The target, the ATP-dependent Clp protease adapter protein ClpS from Pseudomonadota: MATETHGDVVLEAEKSKLKPPPMFKVILLNDDFTPMDFVVAVLQTFFSMNREQATKIMLKVHMDGAGVCGVYTSDVATAKVEQVVTFARKHEHPLRCVMEET

The starting binder, a nanobody (VHH): QVQLVESGGGLVQAGGSLRLSCTASGRTSSTKNMAWFRQAPGKEREFLATVLWRNGRAYYMDSVKGRFTISRDKGKNTVYLQMDSLKPEDTAVYYCTAYEETPDIDMYWGQGTQVTVSS

Co-folded model of the target and the binder:
Amino acid sequence: MATETHGDVVLEAEKSKLKPPPMFKVILLNDDFTPMDFVVAVLQTFFSMNREQATKIMLKVHMDGAGVCGVYTSDVATAKVEQVVTFARKHEHPLRCVMEET
Amino acid sequence: QVQLVESGGGLVQAGGSLRLSCTASGRTSSTKNMAWFRQAPGKEREFLATVLWRNGRAYYMDSVKGRFTISRDKGKNTVYLQMDSLKPEDTAVYYCTAYEETPDIDMYWGQGTQVTVSS
Repeated sequence: MATETHGDVVLEAEKSKLKPPPMFKVILLNDDFTPMDFVVAVLQTFFSMNREQATKIMLKVHMDGAGVCGVYTSDVATAKVEQVVTFARKHEHPLRCVMEET
Repeated sequence: QVQLVESGGGLVQAGGSLRLSCTASGRTSSTKNMAWFRQAPGKEREFLATVLWRNGRAYYMDSVKGRFTISRDKGKNTVYLQMDSLKPEDTAVYYCTAYEETPDIDMYWGQGTQVTVSS
């Protein structure tokens, strides 16, 4: 380590070289209960959008039922989904967030 | 290529009503979604309501739902914002905007019209 799990990092890098990593869309889903301004705040906080960008995505979620927030590797997309859902539940909102391979 | 001209702003007493108008012009103006935003002094511009070109459906920010009504006259290429039960907190510059659902395309903005609600 001194004593670290040293083979794990090398093994993951070699797996990545053998095939391109899959990419995932992170998607917000519409519901009738989450306030529009909360959705804007989520987009600004976790997806680095400015207010105009966040408003357009929020409106797309309401108009089309879903909106793509970004495209990431599997581990980053998973973290984003977890952050969004955790934040929404902490504020007592049912906002749904999912990921989908591109 | 889209120009937007707002009108109908002014001074009104609390509890009163105003109707704002926004006329769009330019080649593709009739096929764009239309929306209203406002900006109060010292605050960021905030979304209020939108009406979709394709199906005519309207969506409202929670803070104005029930008091404000957005509507569209396609023949005049004009969008309206009917504002009822006005409060001093509604004092702001009101902006008309036109946009496409495509996220990468910038929104078109009017010059704004002042609404002042006195107590």

The site on ClpS was almost entirely helical. It comprised Pro35 in a loop, nearby Met36, Asp37 and Val40, and a stretch presenting Arg51, Thr55, Lys56, Met58, Leu59, Lys60, His62, Met63 and Asp64. Numbering runs sequentially along each chain, with no antibody scheme, and every mutation was in the binder. All structures and outcomes here come from structure prediction rather than measurement, so real binding may differ. The starting design, which the model could not place reliably on ClpS, was the initial running best.

Step 1 changed Glu100 to Phe and Ile105 to Val, both in CDR3, and scored below the start. Swapping an acid for an aromatic ring and trimming a hydrophobic side chain left the binding mode uncertain, so there were no dependable contacts to compare.

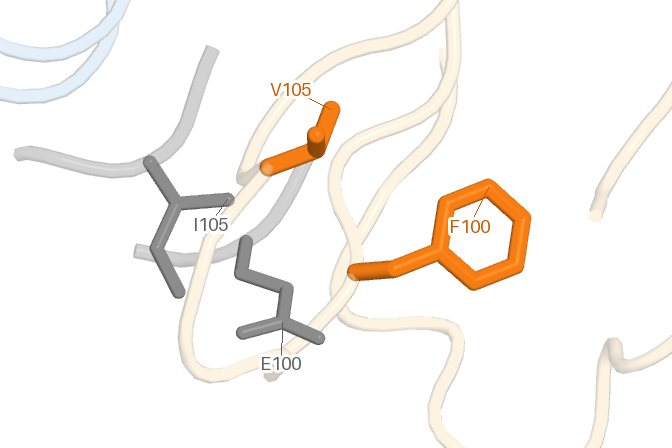
Glu100 to Phe and Ile105 to Val, with the old binder laid onto the new pose and no target residue close enough to draw; in close-ups, old side chains are gray, new ones orange and target residues blue. These views use one predicted model apiece and draw its polar contacts as dashes; the text counts only contacts that most of the models share.

In step 2, Leu52 to Tyr in CDR2 and Tyr99 to Trp in CDR3 also scored below the start. Larger aromatics offer more surface to bury, but these found no settled place on the target.

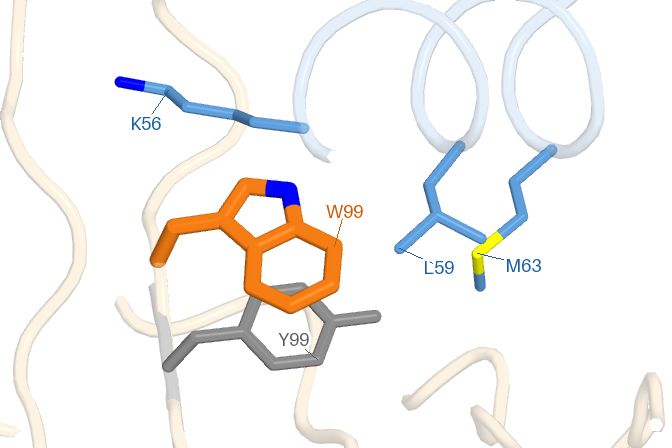
Tyr99 to Trp, with target Lys56, Leu59 and Met63.

Step 3 took Glu100 to Leu and Glu101 to Gly, and the score fell below the start's. CDR3 lost two negative charges and probably gained flexibility, while the pose remained unresolved.

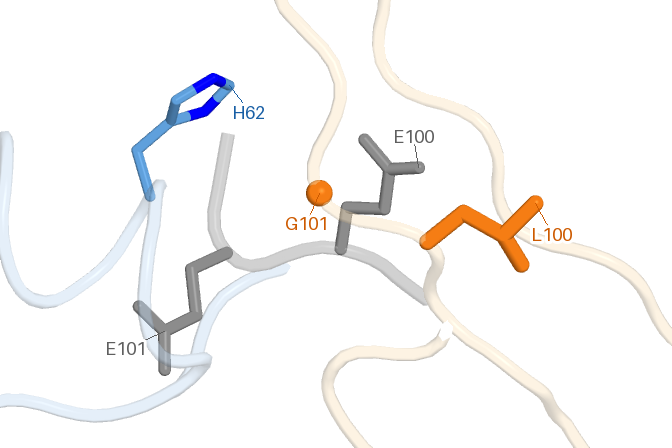
Glu100 to Leu and Glu101 to Gly near target His62, with the old binder laid onto the new pose.

Ile105 to Trp and Met107 to Arg, the CDR3 pair in step 4, scored below the start. A bulky ring and a positive charge replaced two aliphatic side chains, with no trustworthy interface emerging.

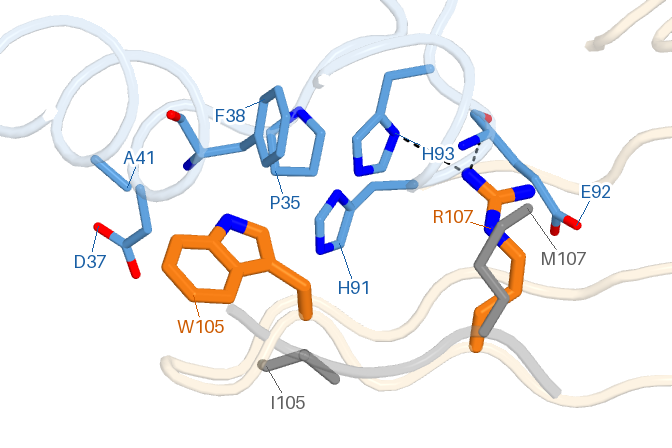
Ile105 to Trp and Met107 to Arg, with the old binder laid onto the new pose and target residues including Pro35, Asp37, Phe38 and His93.

Step 5 combined Tyr99 to Asn with Thr102 to Ile and came in below the start. One CDR3 position became small and polar and the other hydrophobic, but the placement was too uncertain to explain the drop.

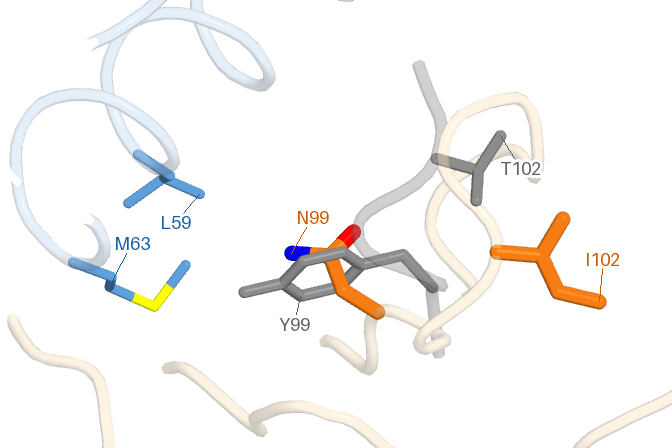
Tyr99 to Asn and Thr102 to Ile, with target Leu59 and Met63.

With Tyr99 to Val and Glu100 to Gln, step 6 scored below the start as well. Removing a ring and neutralizing its neighbor in CDR3 did not anchor the nanobody.

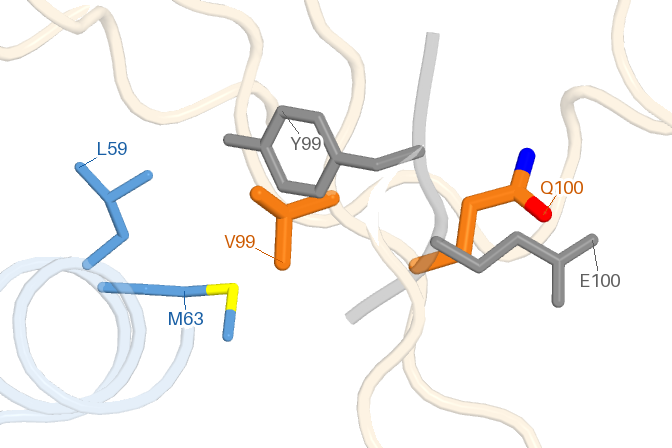
Tyr99 to Val and Glu100 to Gln, with target Leu59 and Met63.

Step 7 made two CDR2 mutations, Leu52 to Gly and Tyr59 to Phe, and scored about level with the start. Since neither design had a reliable pose, the tie said little about the lost side chain or the lost hydroxyl. The start remained the running best.

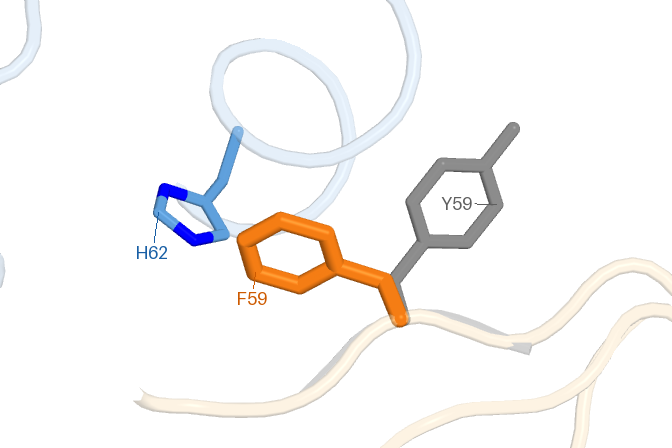
Tyr59 to Phe near target His62, with the old binder laid onto the new pose.

Step 8 changed Thr28 to Gly in CDR1 and Met107 to Phe in CDR3, and scored far above the start. A defined pose appeared, with Phe107 resting against target Lys56 and Leu59. A flat, rigid ring suits such a spot, since it can cover both a leucine and the hydrocarbon stem of a lysine. Gly28 made no consistent contact with ClpS, so Phe107 was the likelier cause, although an effect of glycine on loop shape could not be excluded. Both mutations were carried forward in the new running best.

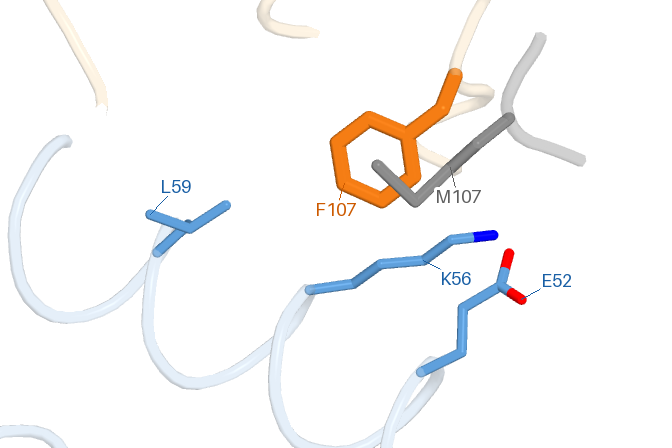
Met107 to Phe, with target Glu52, Lys56 and Leu59.

In step 9, Thr50 to Phe in CDR2 and Pro103 to Trp in CDR3 scored far below the running best. Thr50 had only grazed target Leu59, and Pro103 target Lys60. With large rings at both positions the pose was no longer dependable. Perhaps there was too little room, or CDR3 relied on the proline for its shape.

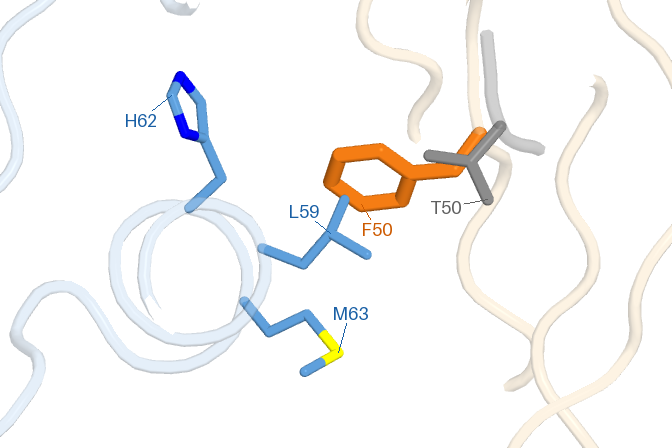
Thr50 to Phe, with target Leu59, His62 and Met63.

Step 10, Thr50 to Val with Ile105 to Gln, scored below the running best. Val50 lightly touched target Met63 as well as Leu59. Gln105 kept the backbone hydrogen bond to target Lys56 but lost the isoleucine's packing on Lys56 and Lys60, plausibly because a polar amide is a poorer partner for lysine stems.

Elsewhere, binder Glu44 gained a salt bridge to target Arg51, binder Tyr59 packed on target Met63, and binder Thr102 formed a backbone hydrogen bond to target Lys56. Binder Glu46 came off target Arg51, and binder Asp62 left both target Pro35 and the like-charged Asp37. The new polar contacts evidently did not make up for what was lost.

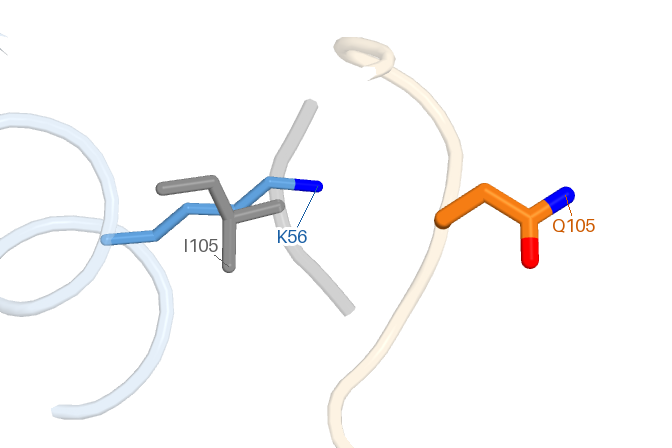
Ile105 to Gln beside target Lys56, with the old binder laid onto the new pose.

Asn33 to Phe in CDR1 and Phe107 to Val in CDR3 put step 11 far below the running best. Asn33 had just brushed target Met63, while Phe107 had covered target Lys56 and Leu59. The model could no longer settle on a pose. Valine may have been too short to replace the ring, though added bulk at 33 could also have interfered.

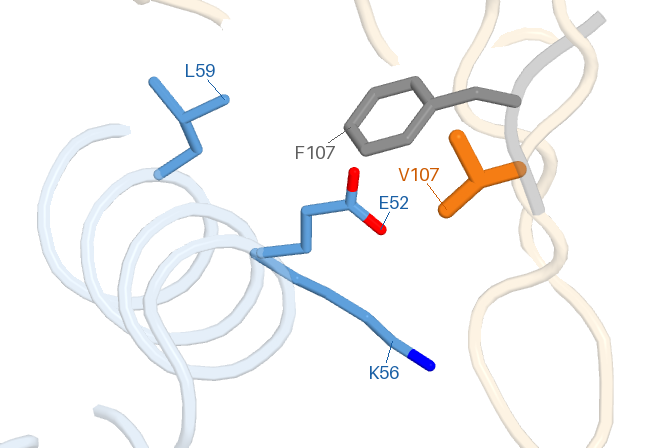
Phe107 to Val, with target Glu52, Lys56 and Leu59.

Step 12 changed Thr102 to Asp and Phe107 to Arg, and it too scored far below the running best. Thr102 had made a backbone hydrogen bond to target Lys60, and an acid near that lysine might sound attractive, but the placement became unreliable. Arginine at 107 would have brought a positive charge to target Lys56 and a polar group to Leu59, a plausible liability.

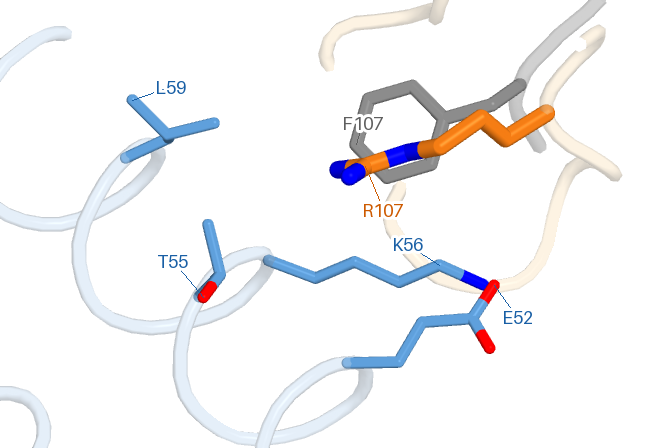
Phe107 to Arg, with target Glu52, Thr55, Lys56 and Leu59.

For step 13, Met34 to Leu in CDR1 and Trp53 to Ser in CDR2 scored above the running best. Neither position held a steady contact with ClpS before or after. Binder Arg54 gained a hydrogen bond to the backbone of target Met63, and binder Glu46 stopped packing on target Arg51. The benefit was presumably indirect, perhaps because shedding the tryptophan let CDR2 settle differently, but the two mutations were not separated. Both were kept in the new running best.

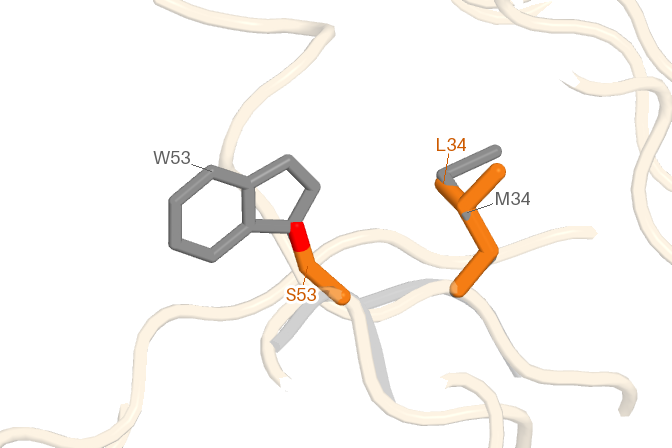
Met34 to Leu and Trp53 to Ser, with no target residue close enough to draw.

Step 14 paired Leu52 to Val with Ile105 to Leu and scored below the running best. Val52 still packed on target Met63. Leu105 retained the backbone hydrogen bond and packing with target Lys56 but lost target Lys60. Binder Phe47 also came off target Met36, and binder Phe107 off target Leu59. A new salt bridge from binder Arg54 to target Asp64, and relief of the like-charge pairing between binder Asp62 and target Asp37, did not compensate. Even conservative swaps seemed enough to loosen the hydrophobic fit.

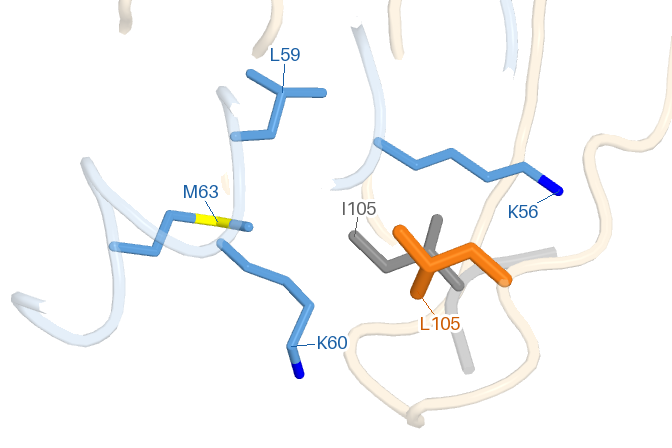
Ile105 to Leu, with target Lys56, Leu59, Lys60 and Met63.

In step 15, Glu101 to Trp and Phe107 to Asp scored far below the running best. Glu101 had packed on target Met63 while lying close to the similarly charged Asp64, and Phe107 had lain against target Glu52, Lys56 and Leu59. No reliable pose survived. Tryptophan removed the offending charge but may have been too large, while aspartate offered little to a leucine and could have been repelled by Glu52.

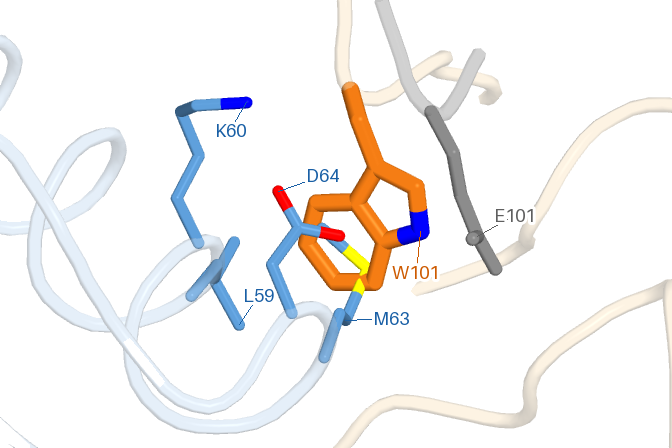
Glu101 to Trp with target Leu59, Lys60, Met63 and Asp64, the variant laid onto the earlier design's pose.

Step 16 made Asn33 to Leu and Tyr99 to Trp, and the result scored far below the running best. Tyr99 had packed on target Leu59 and Met63, with Asn33 at the fringe of that same methionine. Both replacements were larger and more hydrophobic, yet the binding mode became uncertain, which suggested crowding around this patch.

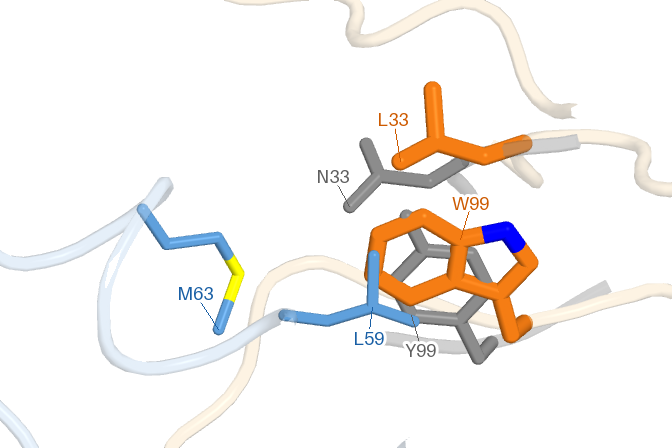
Asn33 to Leu and Tyr99 to Trp, with target Leu59 and Met63.

Asn33 to Asp with Pro103 to Ile, in step 17, scored far below the running best. Asp33 skimmed target Met63 as the asparagine had, and Ile103 turned a faint contact with target Lys60 into a backbone hydrogen bond. Binder Asp62 lost its packing on target Pro35. These modest changes did not explain so large a drop, though a charge beside the methionine or a less constrained CDR3 might have contributed.

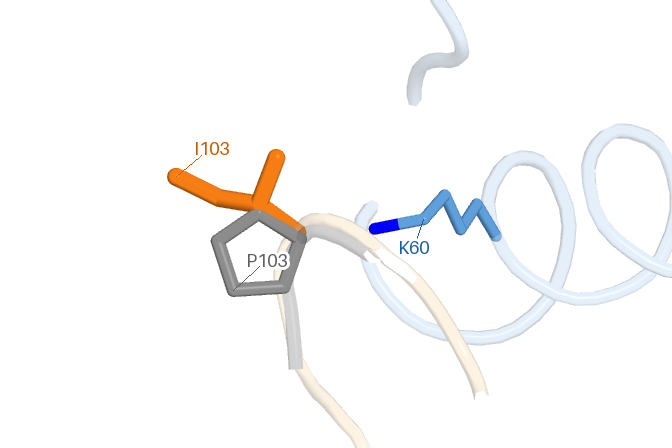
Pro103 to Ile, with target Lys60.

Step 18 changed Tyr59 to Ser in CDR2 and Glu101 to Asn in CDR3, and scored above the running best. Ser59 preserved the tyrosine's packing on target Met36 and His62 and added a hydrogen bond to that histidine. Asn101 stayed against target Met63, shed the like-charge pairing with target Asp64, and hydrogen bonded to both Lys60 and Asp64. A neutral amide can donate and accept hydrogen bonds, which suits a spot between a base and an acid. Binder Arg54 lost its bond to the backbone of target Met63. Either mutation could have driven the gain, and both were kept.

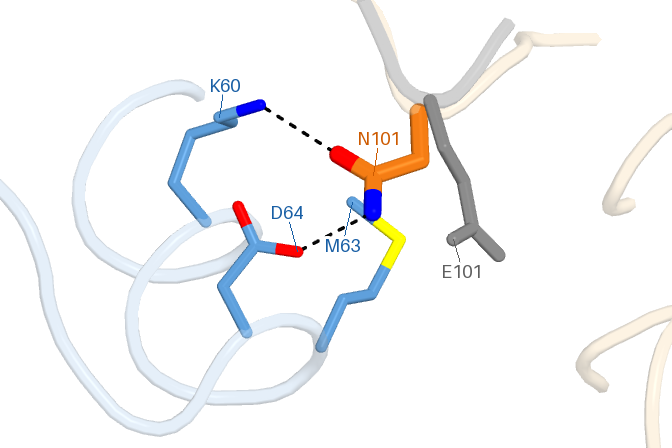
Glu101 to Asn, with target Lys60, Met63 and Asp64.

That design was the overall best, scoring far above the start with a confidently predicted interface. It carried Thr28 to Gly, Met34 to Leu, Trp53 to Ser, Tyr59 to Ser, Glu101 to Asn and Met107 to Phe.

Its sequence: QVQLVESGGGLVQAGGSLRLSCTASGRGSSTKNLAWFRQAPGKEREFLATVLSRNGRASYMDSVKGRFTISRDKGKNTVYLQMDSLKPEDTAVYYCTAYENTPDIDFYWGQGTQVTVSS

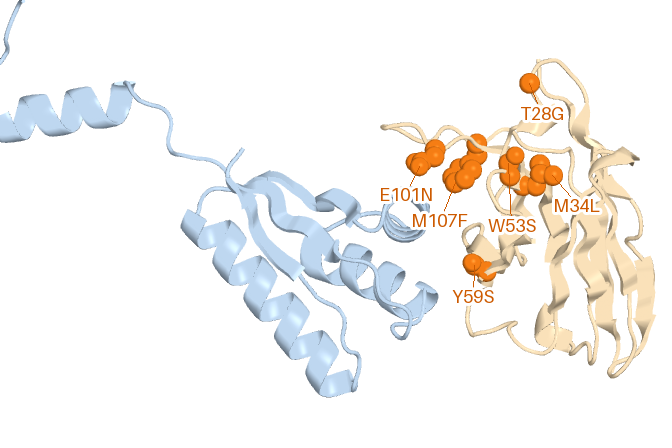
The whole final complex, with the target pale blue, the binder pale orange and the side chains that differ from the start as orange spheres.

For this target, the predictions favored closely fitted hydrophobic cover of Leu59, Met63 and the stems of Lys56 and Lys60. On the binder, that meant an aromatic Phe107 against the target's Lys56 and Leu59, a branched Ile105 across both lysines, Tyr99 over Leu59 and Met63, and Leu52 on Met63. The framework contributed too. Binder Phe47 lay on target Met36, Thr55, Met58 and Leu59, binder Phe37 on target Thr55, binder Met61 on target Met36 and Asp37, and binder Glu44 against target Arg51. Binder Asp62 packed on target Pro35 and made a backbone hydrogen bond to target Asp37, despite their matching charges.

Around that core, the predictions preferred small, neutral hydrogen bonders: binder Ser59 for target His62, and binder Asn101 for target Lys60 and Asp64. Backbone hydrogen bonds tied binder Thr102 and Ile105 to target Lys60 and Lys56, respectively.

Because mutations always came in pairs, the cautions apply to combinations more firmly than to single residues. The predictions disfavored designs with a small or charged residue at binder position 107, replacements for Asn33, Tyr99, Pro103 or Ile105, or large rings at 50 or 101. They also suggested keeping negative charge away from target Asp64, and avoiding the trade of hydrophobic packing for an extra salt bridge.